# Interface mutations in a minibinder against a DUF1840 protein

On the DUF1840 domain-containing protein from Burkholderiaceae, the binder covers a surface of strands, loops and helices, where hydrophobic side chains lie among charged groups and exposed backbone.

Target sequence: MLVKFHSNATPDVVMLRDLAGYLLGIIGKRIGSRGVILHDEVGTAIDRLETVLKEDERIAYEHGAVYHPLSRTAEPSGMGLQSRALPFLDMLREARRKDADIIWSA

Starting 88-residue binder: SKDAFLSRLSISQYREIHRALKKMAKSASGEDREFYEALALSIKQAEAKPPEERESYVGQLLEDPERYALFQKALRDNGLGSLLPGNQ

Predicted structure:
Amino acid sequence: MLVKFHSNATPDVVMLRDLAGYLLGIIGKRIGSRGVILHDEVGTAIDRLETVLKEDERIAYEHGAVYHPLSRTAEPSGMGLQSRALPFLDMLREARRKDADIIWSA
Amino acid sequence: SKDAFLSRLSISQYREIHRALKKMAKSASGEDREFYEALALSIKQAEAKPPEERESYVGQLLEDPERYALFQKALRDNGLGSLLPGNQ
């Protein structure tokens, strides 16, 4: 149930399949057994992911912990979507900077 | 919590954990080996990050109870059981 993302721009990023599927879905990809984010797609992927993360953060602030209990987006220790997405978002940003592809395998 | 535990480990403790995970990967096979290798990579990446970002690189791999149990086994088998958060 692990998915490994690889790019020449950065060390590999590994995450659980459920999180990988969710993040790939945000950027318009299907997880499958493997795939690619082409270097010329990375900018759009970043824009889509940042938009979702900003909206998720706005909803959390407006509704507080009662609306976002532990069962919805984050554990009590603050492991919300933004925190879970950070390694993937960092990878996308480095890939954009270095004009690199990202590949994944499940 | 597991998140507080990961945030408060020292760099030297991260290096001990990395070494332990590498040993476990060498003796494991199949999915357990893949998990120990993935966790070792994530621990090494977390070491290089500011403390507030470290749980982002490791914590989500440990949200599943079966995977957390493998992490606990790695620490206990390698003399690092005292680093684990206590259960009472």

The binder's third helix lies against target Leu2, Pro11, Asp12 and Val14, while its fourth reaches from target Met15 to the helix bearing target Ser83, Arg84 and Asp90. All structures and outcomes here are computed predictions, and real binding may differ. Residues belong to the binder unless identified as the target's.

## Mutant 1

The mutant p.Glu34Leu/p.Glu53Ile/p.Tyr57Phe scores below the starting design. Ile53 still rests on target Leu86 and removes a negative charge near target Asp90, which gains a salt bridge from Lys49. Phe57, however, lacks the hydroxyl that bonded to that aspartate, and Ser56 loses its bond to the backbone of target Ser83. With position 34 still peripheral, these lost hydrogen bonds may explain the decline.

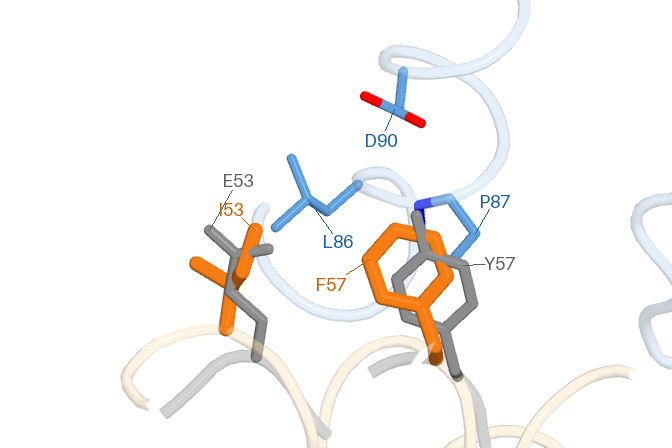
Mutations p.Tyr57Phe/p.Glu53Ile near target Leu86, Pro87 and Asp90, with old side chains gray, new ones orange and target residues blue. Only one of the repeated predictions is pictured each time, with dashes for its possible hydrogen bonds; the text goes by what most predictions agree on, which may be fewer bonds.

## Mutant 2

Predicted binding is reduced by p.Gln60Val/p.Arg67Asp. Gln60 hydrogen-bonds to the backbone of target Val14 and lies against target Met15 and Leu19. Valine cannot form that bond and meets target Met79 and Arg84 instead, while Asp67 gives up arginine's contact with target Leu16. Both mutations plausibly loosen the hold on the strand.

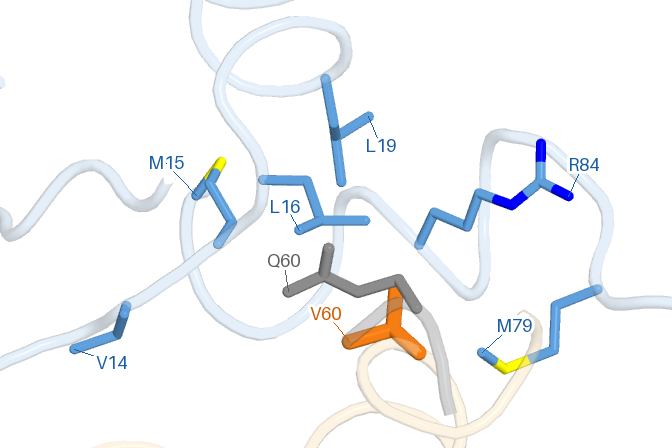
Mutation p.Gln60Val among target Val14, Met15, Met79 and Arg84.

## Mutant 3

The combination p.Asp3Phe/p.Phe35His/p.Gln45Asn scores above the start and becomes the current lead. Asn45 keeps glutamine's bond to the backbone of target Asp12 but leaves target Pro11, His35 only grazes target Leu2, and position 3 remains marginal. A new salt bridge between Lys49 and target Asp90 may help, although it also appears in mutant 1; the contacts offer no clear explanation.

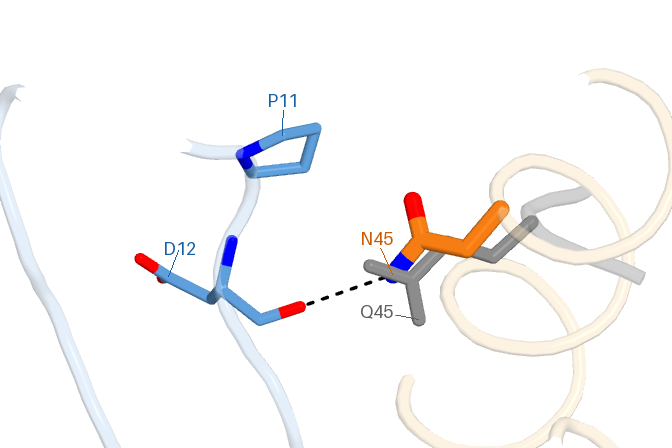
Mutation p.Gln45Asn beside target Pro11 and Asp12.

## Mutant 4

With p.Ser1Tyr/p.Tyr57Asn, predicted binding is sharply reduced, and the binder cannot be placed reliably. Ser1 hardly reaches the target, so the likelier cause is losing Tyr57, whose ring covers target Pro87 while its hydroxyl reaches target Asp90. Asparagine is probably too short to do both.

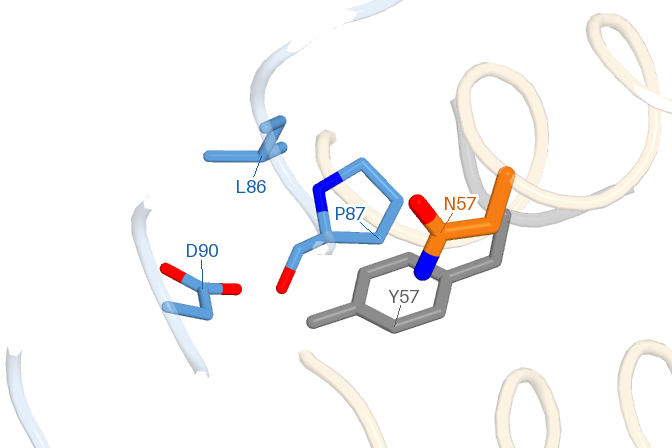
Mutation p.Tyr57Asn overlaid on the earlier pose, near target Pro87 and Asp90.

## Mutant 5

The pair p.Asn45Tyr/p.Asp64Met scores far below the current lead, leaving the binding mode uncertain. A bulky ring may not fit where Asn45 bonds to the backbone of target Asp12, but replacing Asp64, a loop residue against target Leu16, could also be responsible.

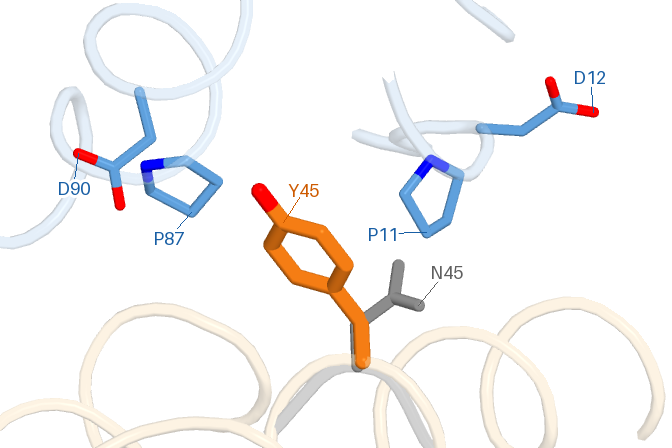
Mutation p.Asn45Tyr overlaid on the earlier pose, near target Pro11 and Asp12.

## Mutant 6

Predicted binding is greatly reduced by p.Ala38Lys/p.Glu63Asp, and no dependable complex emerges. Lysine may crowd the spot where the small Ala38 meets target Val14. Aspartate keeps the charge of Glu63 but shortens its reach toward target Arg84, its salt-bridge partner.

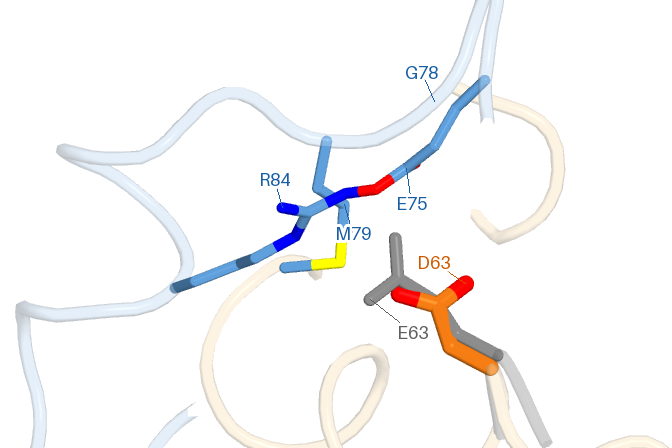
Mutation p.Glu63Asp overlaid on the earlier pose, near target Met79 and Arg84.

## Mutant 7

The mutant p.Ile11Leu/p.Ser56Ala/p.Tyr57Arg scores far below the current lead, and its placement is unresolved. Ile11 has no lasting target contact, whereas Ser56 hydrogen-bonds to target Ser83 and loses its hydroxyl on becoming alanine. Arginine also removes the ring over target Pro87, so the attachment to the target helix probably suffers at adjacent positions.

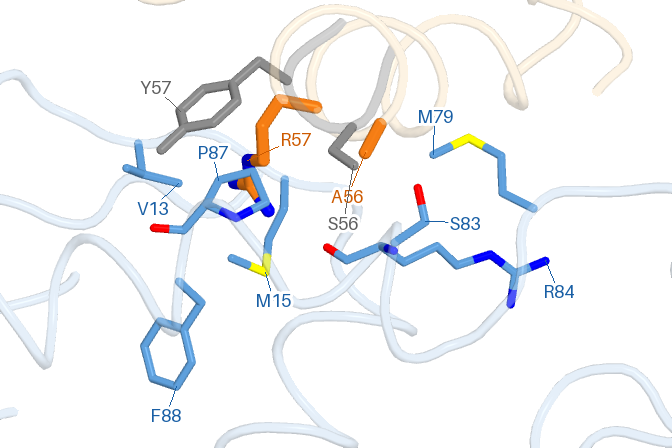
Mutations p.Tyr57Arg/p.Ser56Ala overlaid on the earlier pose, near target Ser83, Arg84 and Pro87.

## Mutant 8

For p.Phe3Trp/p.Glu53Gly/p.Glu63Ser, predicted binding is much reduced, with no trustworthy arrangement of the complex. Glycine removes the side chain against target Leu86 and may destabilize the binder's fourth helix, while serine cannot form a salt bridge with target Arg84. Any effect of enlarging the peripheral Phe3 is inseparable from these.

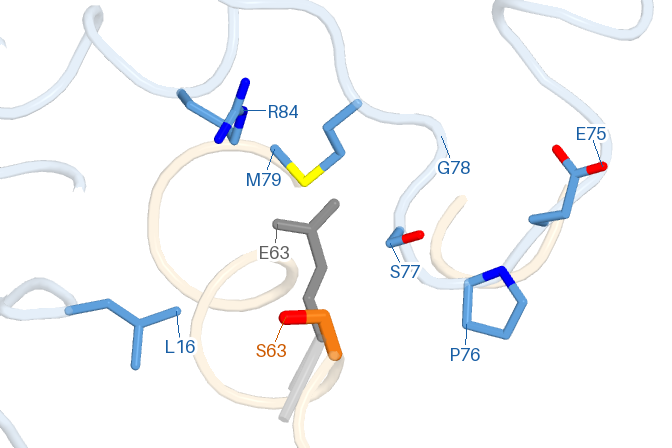
Mutation p.Glu63Ser with target Leu16, Met79 and Arg84.

## Mutant 9

Introducing p.Tyr57Met/p.Leu61Ser gives a design that scores far below the current lead and has no settled position on the target. Methionine lacks tyrosine's hydroxyl for target Asp90, and serine withdraws leucine's hydrophobic cover from target Val14 and Met15. Either loss could be decisive.

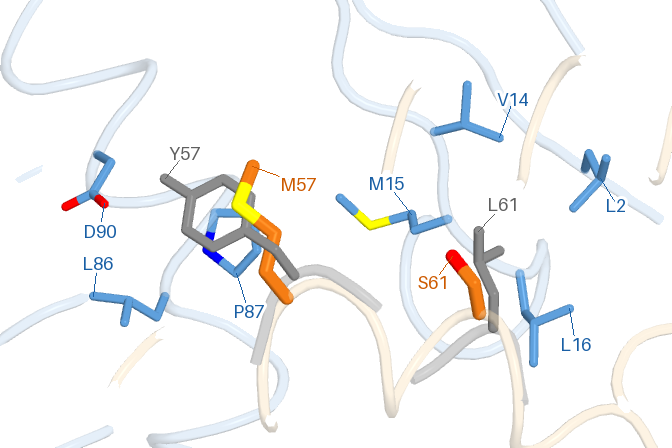
Mutations p.Tyr57Met/p.Leu61Ser overlaid on the earlier pose, near target Val14, Met15, Pro87 and Asp90.

## Mutant 10

Predicted binding is essentially unchanged by p.Lys44Gln/p.Glu53Arg, which is not retained. Neither residue at position 44 engages the target steadily. Arg53 stays against target Leu86 and turns a like-charge approach to target Asp90 into a salt bridge. Lys49 loses its own bridge to that aspartate, so one ion pair may simply replace another.

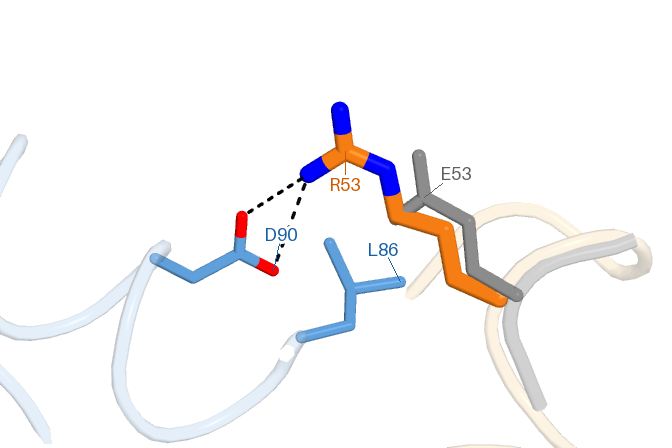
Mutation p.Glu53Arg beside target Leu86 and Asp90.

## Mutant 11

The pair p.Asn45Lys/p.Leu61Val scores far below the current lead and yields no reliable interface. Flexible lysine may not reproduce asparagine's bond to the backbone of target Asp12. Valine, shorter than leucine and less suited to helices, may cover target Val14 and Met15 poorly.

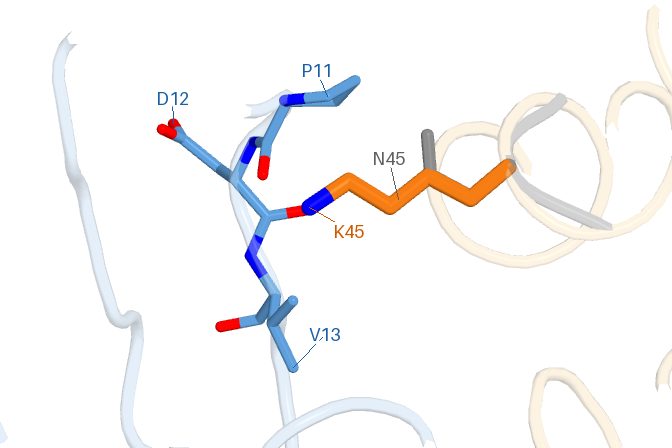
Mutation p.Asn45Lys overlaid on the earlier pose, near target Pro11, Asp12 and Val13.

## Mutant 12

With p.Glu53Arg/p.Glu63Asn, predicted binding is improved, and this mutant becomes the current lead. Arg53 again replaces Lys49 as the partner of target Asp90, despite nearby target Arg93. Asn63 touches target Arg84 without a salt bridge, while Tyr57 adds packing against target Asp90 and Gln60 against target Arg84. Ser56 loses a hydrogen bond, and these mixed changes leave the source of the gain unclear.

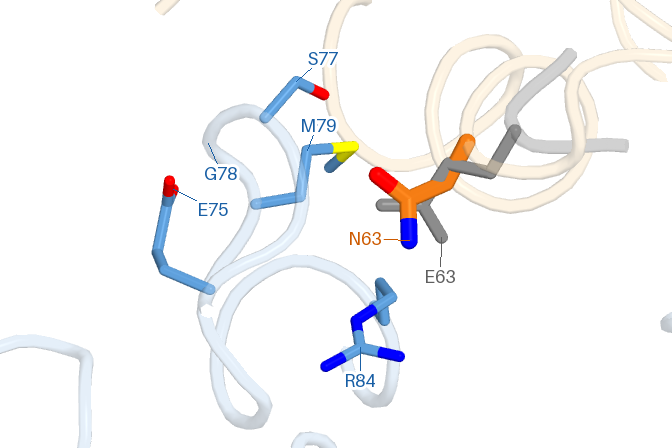
Mutation p.Glu63Asn near target Met79 and Arg84.

## Mutant 13

The mutant p.Asn63Glu/p.Arg67Ile scores above the current lead and replaces it. Glu63 restores the salt bridge with target Arg84, Ser56 regains its bond to target Ser83, and Leu61 again meets target Val14. Ile67 only brushes target Leu2 and Leu16, where arginine rested on the latter. The recovered bridge plausibly helps, though isoleucine may contribute indirectly.

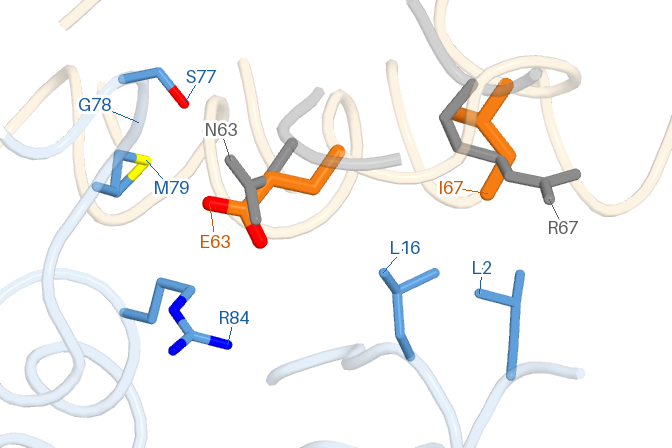
Mutations p.Asn63Glu/p.Arg67Ile near target Leu2, Leu16 and Arg84.

## Mutant 14

Predicted binding is reduced with p.Phe3Ile/p.Asn45Arg. Ile3 settles against target Met79, and Arg45 bonds to the backbone of target Pro11 as well as Asp12. Losses along the binder's fourth helix may outweigh these additions: Glu55, Gln60 and Leu61 part from target Met79, Arg84 and Val14, respectively.

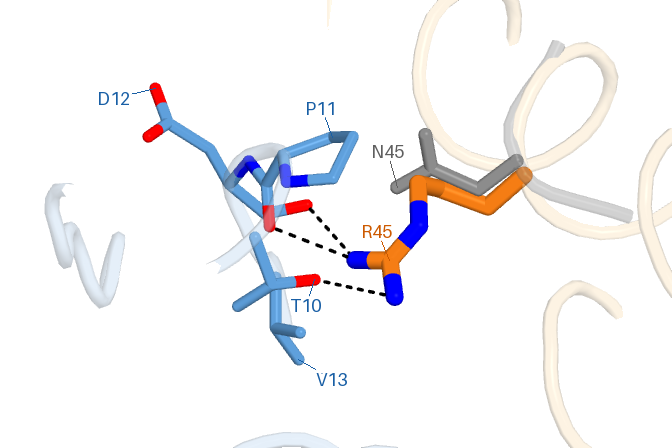
Mutation p.Asn45Arg beside target Pro11 and Asp12.

## Mutant 15

The pair p.Phe3Gly/p.Gly59Ser scores about level with the current lead and is not carried forward. Gly3 loses a glancing contact with target Met79, against which Ser59 now rests. The same fourth-helix contacts disappear as in mutant 14, suggesting that their loss alone does not explain that decline.

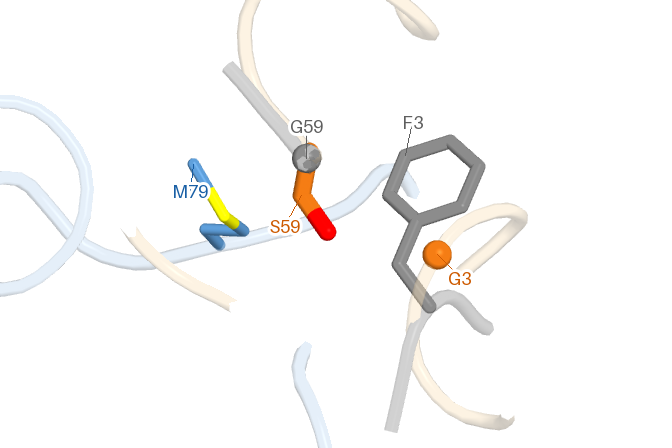
Mutations p.Gly59Ser/p.Phe3Gly with target Met79.

## Mutant 16

With p.Leu61Lys/p.Glu63Ile, the design scores below the current lead. Lys61 bonds to the backbone of target Val14, but Gln60 loses its bond there, and leucine's packing along the strand disappears. Ile63 touches target Met79 and Arg84 without pairing charges. The result is consistent with position 61 preferring a hydrophobic side chain and position 63 a polar one.

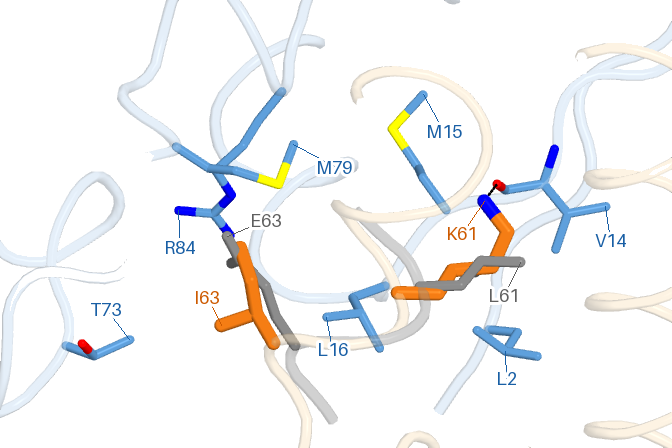
Mutations p.Leu61Lys/p.Glu63Ile near target Val14, Met15, Leu16 and Arg84.

## The final design and the target's preferences

Mutant 13 is the best design and scores far above the start. It carries p.Asp3Phe/p.Phe35His/p.Gln45Asn/p.Glu53Arg/p.Arg67Ile, with position 63 returned to glutamate.

Final sequence: SKFAFLSRLSISQYREIHRALKKMAKSASGEDREHYEALALSIKNAEAKPPERRESYVGQLLEDPEIYALFQKALRDNGLGSLLPGNQ

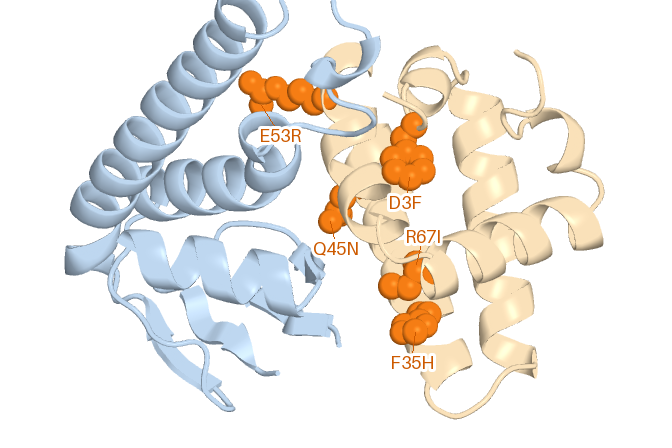
The final complex, with the target pale blue, the binder pale orange and side chains that differ from the start as orange spheres.

The predictions favor an interface carried by the binder's fourth helix, although every mutant combines mutations, so individual preferences are inferred. Facing the target helix, they favor Tyr57 for target Pro87 and Asp90, a small hydroxyl side chain at 56 for target Ser83, and glutamate at 63 for target Arg84, with asparagine tolerated. Arginine at 53 complements target Asp90, without a demonstrated benefit of its own.

Along the target strand and adjoining loop, they favor leucine at 61, a small residue at 38, and the amides Gln60 and Asn45 for backbone hydrogen bonds. Position 3 appears permissive. The changes to avoid are replacing Tyr57 or Leu61, putting aspartate or serine at 63, and placing aromatic or long basic residues at 45, all of which accompany reduced predicted binding.